# Substitutions in a minibinder against a pyridoxamine 5'-phosphate oxidase N-terminal domain-containing protein

The surface this binder covers combines exposed strands, loops bearing arginines, and helical stretches containing tryptophans. It belongs to a pyridoxamine 5'-phosphate oxidase N-terminal domain-containing protein from Actinomycetota, and the binder is a helical miniprotein of 71 residues.

Target sequence: MTTLDALGRSRYVSLTTYRKDGTAVATPVWHAVADGELVVWTRSDAWKVKRIRNNGKVVVTACDVRGRIAQGAPSAEGTARLVEEATALDRIRKLLSRKYTWQFWLVSWPARVVRRGKQPHTGIVVTF

Starting binder: SEYRRELSELLEFFEKGDIDAFVAVDVVLEQMDPNSDRAVVLLRVLFDREGVSERDQDAMIAEIRRRKAAQ

This is the structural model for those sequences.
């Protein structure tokens, strides 16, 4: 089993991003692994989105819901890019809906309102 | 009160951690009683931050409770 496969089997990963001064900041995220890539769906105004816009270097490490990392947890360095295009976001939402089932449907409820003109969420695609 | 202090600590963890609401909901689902006043207050603050209407918040909290009870 590859490291990426092991990361995909974990319910959460800690996504490490970097401030301009190089300081590492790690947060637990929902994620899915598909086609050799790891995808994340997050608020567009999130600090991690701002950090990735400046520096795409990331580290992904399996964790629990609080971001706590067990000894020997799978971890990989990667490069993150931001995606905001509707088709790419739809793909990410489909992948997450398969993994997180009713919880994803529940929290995506506001996005079903037809009158929203802007995407409140941004996709993060990590390549290794 | 101790109740308010505990809630403030959880909210600070979510704010400081740059944690999306859906991960925060999972903290409630995995580590709290969804029927507790503390869990409900936390969920409403999170959903309000996400722009969820009061009516939709009621529906979402009811669904969370139903799903947790079925576990």
């Amino acid at each position: 089993m590859t490291t990426l496969d092991a990361l995909g089997r974990s319910r959460y990963v800690s996504l490490t991003t970097y401030r301009k001064d190089g300081t590492a900041v790690a947060t637990p995220v929902w994620h899915a692994v598909a086609d050799g890539e790891l995808v994340v769906w997050t608020r567009s105004d999130a600090w991690k989105v701002k950090r990735i816009r400046n520096n795409g270097k990331v580290v992904v490490t399996a964790c629990d819901v609080r971001g706590r990392i067990a000894q020997g947890a799978p971890s990989a360095e990667g490069t993150a890019r931001l995606v905001e295009e509707a088709t790419a976001l739809d793909r990410i939402r489909k992948l997450l809906s398969r993994k997180y089932t009713w919880q994803f449907w529940l929290v995506s409820w506001p996005a079903r309102v037809v009158r929203r003109g802007k995407q409140p969420h941004t996709g993060i695609v990590v390549t290794f | 009160s101790e109740y308010r202090r505990e809630l403030s600590e959880l909210l600070e963890f979510f704010e400081k951690g740059d944690i999306d609401a859906f991960v925060a909901v999972d903290v409630v689902l995995e580590q709290m009683d969804p029927n507790s006043d503390r869990a409900v207050v936390l969920l409403r603050v999170l959903f309000d931050r996400e722009g969820v209407s009061e009516r939709d918040q009621d529906a979402m909290i009811a669904e969370i409770r139903r799903r947790k009870a079925a576990q």

Every structure and effect on binding here comes from computation, not experiment. Each round changes the parent sequence, meaning the best design so far, and only improvements carry forward.

## Round 1: Y3E+E30D

Binder Tyr3 has no lasting target contact, while Glu30 forms a salt bridge with target Arg11, hydrogen-bonds to Tyr12 and rests against Val65. Predicted binding after Y3E+E30D is on par with that of the parent sequence.

The shorter Asp30 only grazes Val65, and Glu3 stays uninvolved. A new backbone hydrogen bond from binder Gly17 to target Thr27 may offset the losses.

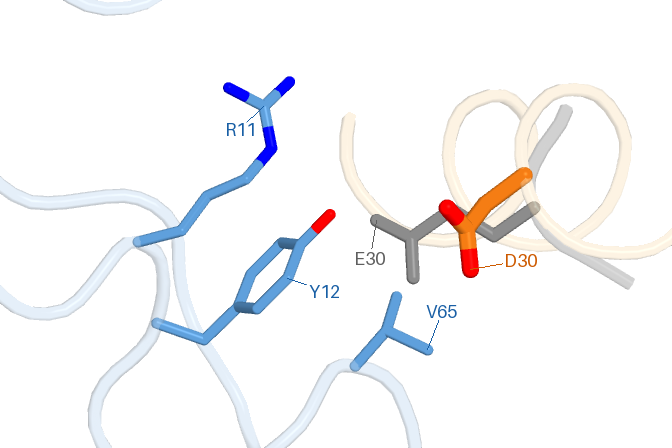
E30D, with the old side chain gray, the new one orange, and target Arg11, Tyr12 and Val65 blue. Each close-up shows one of several predicted models, with close polar atoms joined by dashes; some don't hold up in repeat predictions, and the text doesn't count them.

## Round 2: R49D

Binder Arg49 only brushes target Arg43. Against the target, the R49D variant is predicted to perform about as well as the parent sequence.

Asp49 makes only glancing contact with target Arg43 and Gln119, probably too little for the charge reversal to matter.

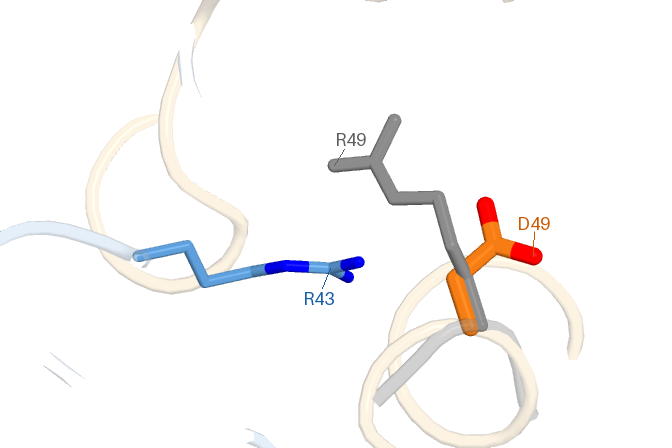
R49D beside target Arg43.

## Round 3: R67Q

Binder Arg67 lies against target Trp102. R67Q comes out as probably indistinguishable from the parent sequence in modelled binding.

Gln67 rests on the same ring, suggesting that this contact needs no positive charge.

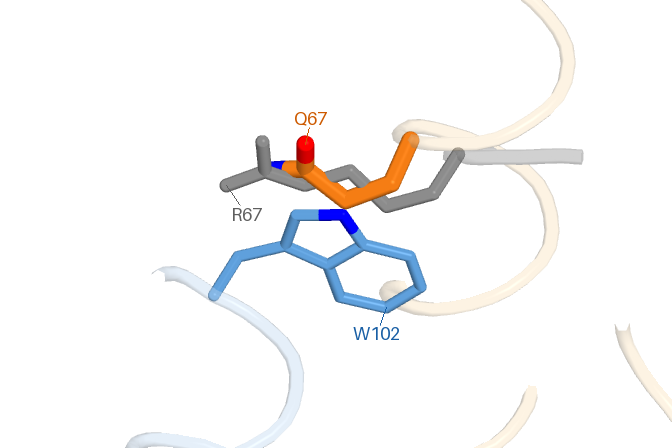
R67Q beside target Trp102.

## Round 4: V27G

Binder Val27 sits against target Val65 and Arg66. The computed verdict on V27G is an equivalent binder.

Gly27 gives up most of that packing, but binder Val23 now meets target Tyr12 and the binder's Gly17 backbone bonds to target Thr27, which may compensate.

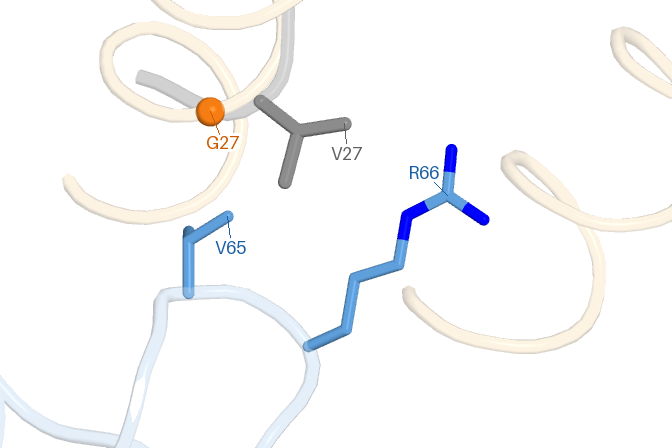
V27G with target Val65 and Arg66.

## Round 5: Q31R+D56E+I64L

Binder Gln31 touches target Val65 and hydrogen-bonds to Arg66. Binder Asp56 has no stable partner, and Ile64 contacts target Leu106. Carrying all three substitutions, the binder is expected to bind less well than the parent sequence.

Arg31 puts a positive charge beside Arg66, Glu56 grazes target Arg112, and Leu64 meets target Trp102. The binder shifts, and its Glu30 loses the bonds to target Arg11 and Tyr12. Repulsion is a plausible cause, though Q31R is not tested alone.

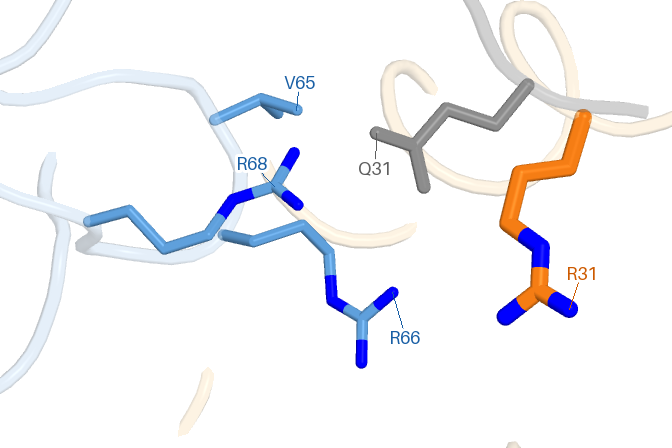
Q31R with target Val65, Arg66 and Arg68.

## Round 6: D18G+R67W

In a binder loop, Asp18 hydrogen-bonds to the backbone of target Trp47 and Lys48 and forms salt bridges with Lys48 and Arg51. Binder Arg67 contacts target Trp102. Predicted binding after D18G+R67W is worse than that of the parent sequence.

Gly18 keeps only its backbone bond to Lys48, while Trp67 still meets Trp102. Losing the aspartate's network is the likelier explanation, although the pair cannot be separated here.

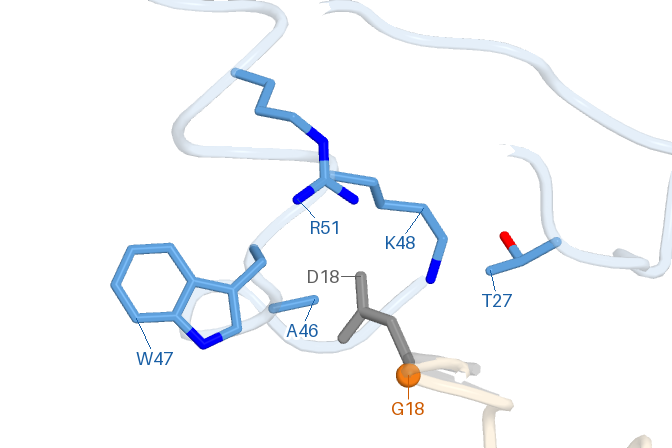
D18G with target Ala46, Trp47, Lys48 and Arg51.

## Round 7: D18V

Binder Asp18, the partner of target Trp47, Lys48 and Arg51, now changes alone. The D18V variant is predicted to perform far worse than the parent sequence.

No reliable placement of the binder emerges, so there are no new contacts to read. Valine, like glycine, lacks the carboxylate, and presumably adds the cost of a branched, nonpolar group in a polar site.

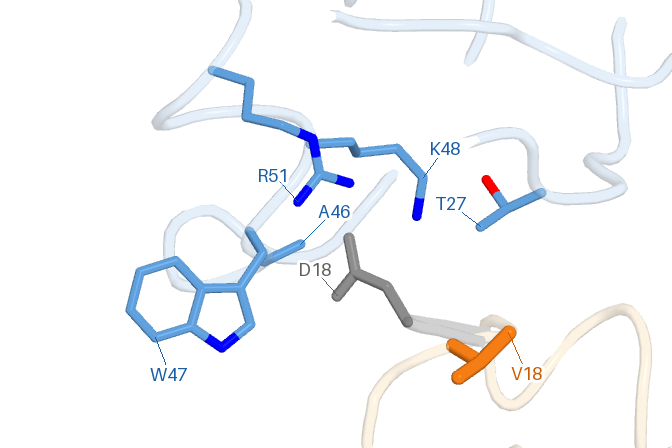
D18V with target Ala46, Trp47, Lys48 and Arg51.

## Round 8: Q31E

Gln31, in the binder's second helix, contacts target Val65 and hydrogen-bonds to Arg66. The prediction flags Q31E as probably tighter than the parent sequence, and it carries forward.

Glu31 forms salt bridges with target Arg66 and Arg68. Glutamate adds negative charge at nearly the same size, so charge complementarity is the likely reason, consistent with the arginine in round 5.

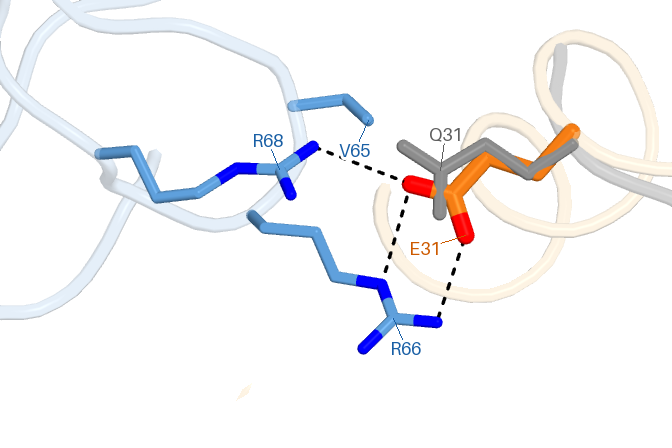
Q31E with target Val65, Arg66 and Arg68.

## Round 9: I19L+E30A+I64R

Binder Ile19 touches target Pro28, Glu30 engages target Arg11, Tyr12 and Val65, and Ile64 meets target Leu106. For this variant, the computed verdict is an impaired binder.

Leu19 retains Pro28, but Ala30 loses its partners and Arg64 only skims target Trp102. The binder shifts, breaking the salt bridge from its Asp26 to target Arg11. Lost polar bonds and lost hydrophobic packing may both contribute.

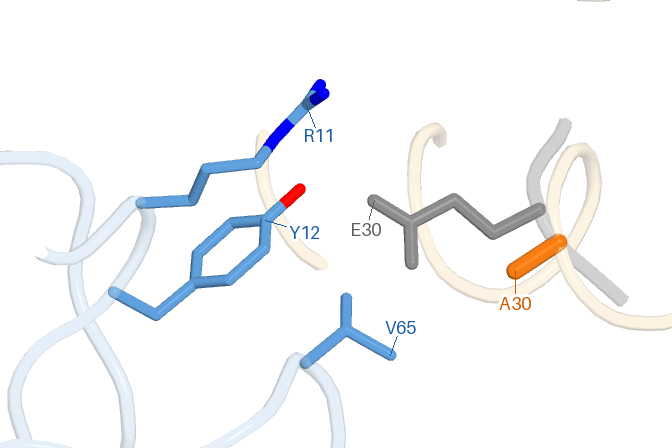
E30A with target Arg11, Tyr12 and Val65.

## Round 10: F22G

Binder Phe22 nestles against target Trp30, Trp41 and Val107. Carrying F22G, the binder is essentially unchanged in predicted binding, so Phe22 stays.

Gly22 hardly reaches that patch, but binder Val23 gains target Pro28 and binder Leu29 gains target Trp102, perhaps balancing the missing ring.

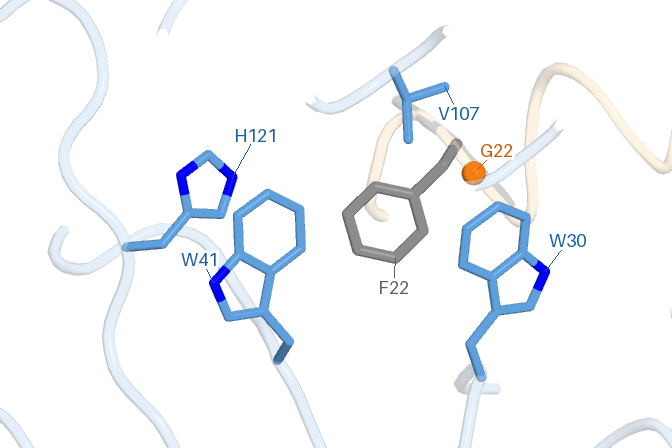
F22G with target Trp30, Trp41, Val107 and His121.

## Round 11: F13W+G17K+R55E

Binder Phe13 leans on target Arg66, Gly17 bonds through its backbone to target Thr27, and Arg55 has no regular contact. Modelled binding after these substitutions is better than that of the parent sequence, and all three are kept.

Trp13 still meets Arg66, Lys17 adds a hydrogen bond to the backbone of target Ala26, and Glu55 remains unengaged. The broader ring, the added bond or both could help, but no substitution is isolated.

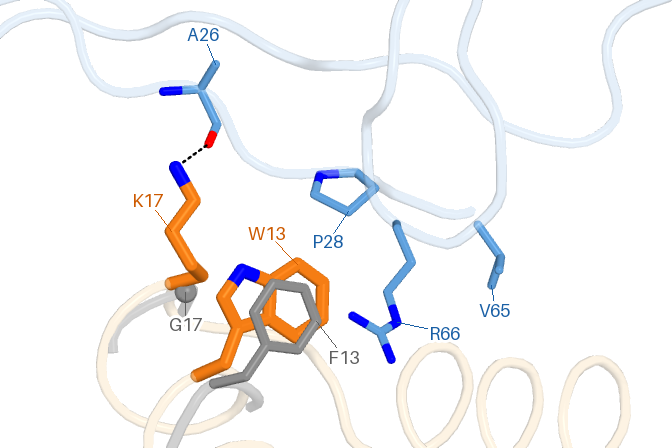
F13W+G17K with target Ala26, Pro28, Val65 and Arg66.

## Round 12: F22W

Binder Phe22 still contacts target Trp30, Trp41 and Val107. Against the target, F22W is expected to perform on par with the parent sequence.

Trp22 keeps these partners and adds target Thr42 and His121. Extra contact at this position apparently buys little.

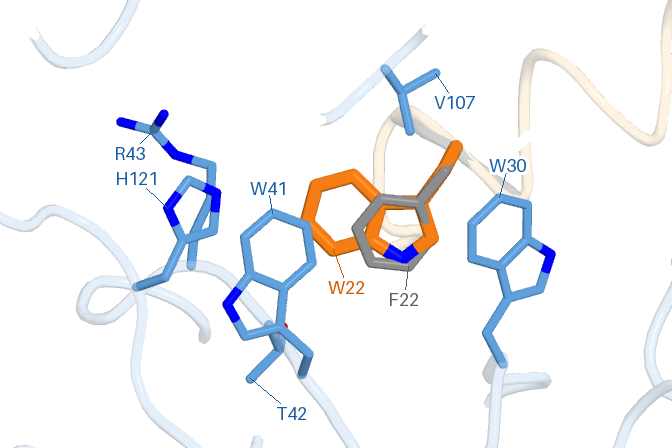
F22W with target Trp30, Trp41, Thr42, Val107 and His121.

## Round 13: F22G

The binder's Phe22 ring, lying against target Trp30, Trp41 and Val107, is removed again, now with F13W+G17K+R55E present. F22G is flagged by the prediction as probably tighter than the parent sequence, and it is kept.

Gly22 only brushes Trp30 and Val107, while binder Val23 picks up target Tyr12 and Pro28. The helix may settle better without the ring. Since round 10 is neutral, any such benefit seems to depend on the surrounding sequence.

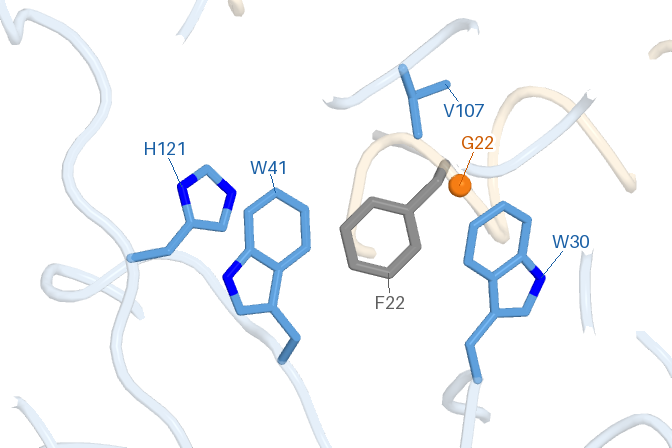
F22G with target Trp30, Trp41, Val107 and His121.

## Round 14: A21G+F47I+E50H

Binder Ala21 rests on target Val107, Phe47 grazes target Leu106, and Glu50 forms a salt bridge with target Arg43. The predicted verdict is a weaker binder than the parent sequence.

Gly21 and His50 only skim Val107, Ile47 has no lasting contact, and the Glu50 bridge is gone. These losses may add up, despite a new bridge from binder Asp18 to Arg43.

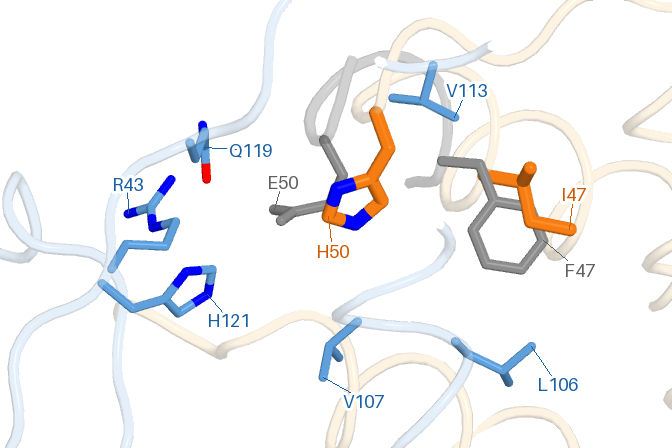
F47I+E50H with target Arg43, Leu106 and Val107.

## Round 15: V23W

Binder Val23 fits among target Tyr12, Pro28, Val29 and Trp30. Carrying V23W, the binder is severely impaired in predicted binding.

Trp23 leaves Val29 and Trp30 and reaches target Val65 and Arg66. Binder Lys17 loses its hydrogen bonds to the target, and binder Ile19 loses Pro28. The indole is probably too large for this site and dislodges its neighbors.

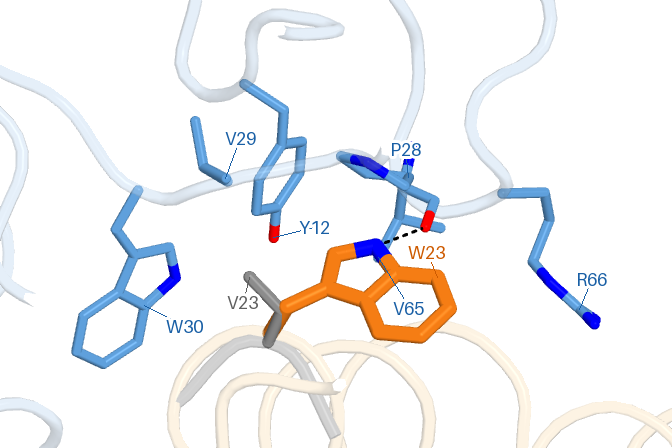
V23W with target Tyr12, Pro28, Val29, Trp30, Val65 and Arg66.

## Round 16: V27W

Binder Val27 contacts target Val65 and Arg66. Computed binding after V27W is worse than that of the parent sequence.

Trp27 keeps both partners, and binder Glu30 even gains a salt bridge with target Arg11, so the contacts do not explain the decline.

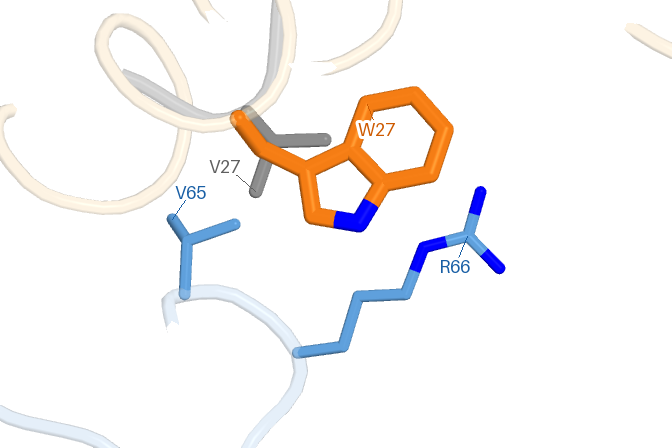
V27W with target Val65 and Arg66.

## Round 17: M32Y+E50S

Binder Met32 has no stable target contact, and Glu50 pairs with target Arg43. The M32Y+E50S variant is predicted to outperform the parent sequence, and both substitutions are kept.

Tyr32 stays unengaged, while Ser50 trades the salt bridge for contact with target Trp109. A small residue may fit against that ring, which His50 does not engage in round 14, but an indirect effect of Tyr32 remains possible.

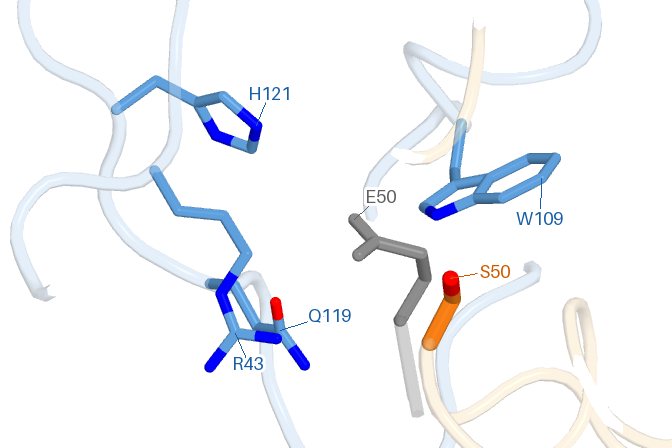
E50S with target Arg43, Trp109, Gln119 and His121.

## Round 18: L10F

Binder Leu10, in the first helix, just reaches target Arg66. L10F comes out as probably looser than the parent sequence in modelled binding.

Phe10 is equally marginal there, but binder Asp20, Ala21 and Arg49 lose contacts with target Arg43, Val107 and Gln119, respectively. The larger ring may disturb the binder's own packing.

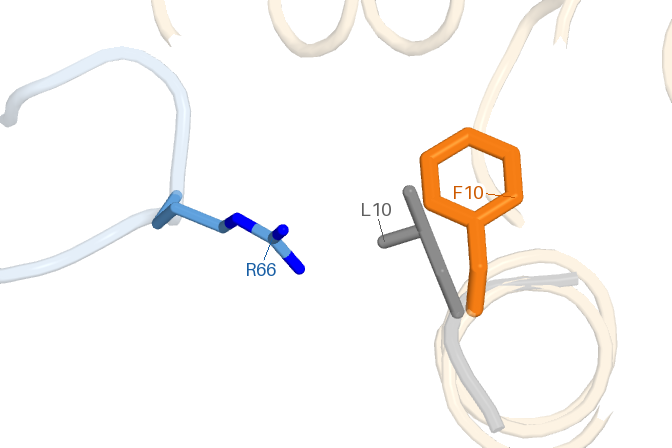
L10F beside target Arg66.

## What this target wants from a binder

The best design comes from round 17, carries F13W+G17K+F22G+Q31E+M32Y+E50S+R55E, and is predicted to bind far better than the start.

Final binder: SEYRRELSELLEWFEKKDIDAGVAVDVVLEEYDPNSDRAVVLLRVLFDRSGVSEEDQDAMIAEIRRRKAAQ

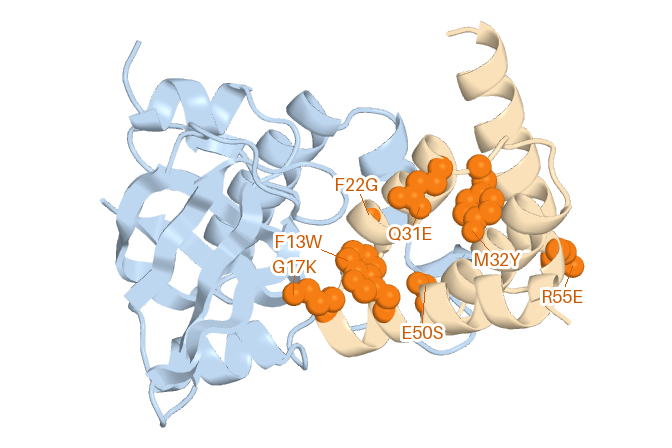
The final complex, with the target pale blue, the binder pale orange, and side chains that differ from the start as orange spheres.

The predictions favor acidic binder residues opposite several of the target's basic ones. Asp18 has the strongest support, engaging target Lys48 and the nearby backbone, and Glu31 suits target Arg66. Binder Asp20 and Asp26 pair with target Lys48 and Arg11, though neither is ever varied.

For packing, they favor compact side chains at binder positions 23 and 27, and glycine at 22 in the later background. Binder Trp13, Lys17 and Ser50 all make useful-looking contacts, but each is supported only as part of a group. Binder Met60 and Ile64 offer nonpolar cover for the patch around target Leu106, without an individual test.

The predictions argue against removing the carboxylate at binder position 18, putting tryptophan at 23 or 27, or putting phenylalanine at 10. Less directly, they also disfavor positive charge at 31.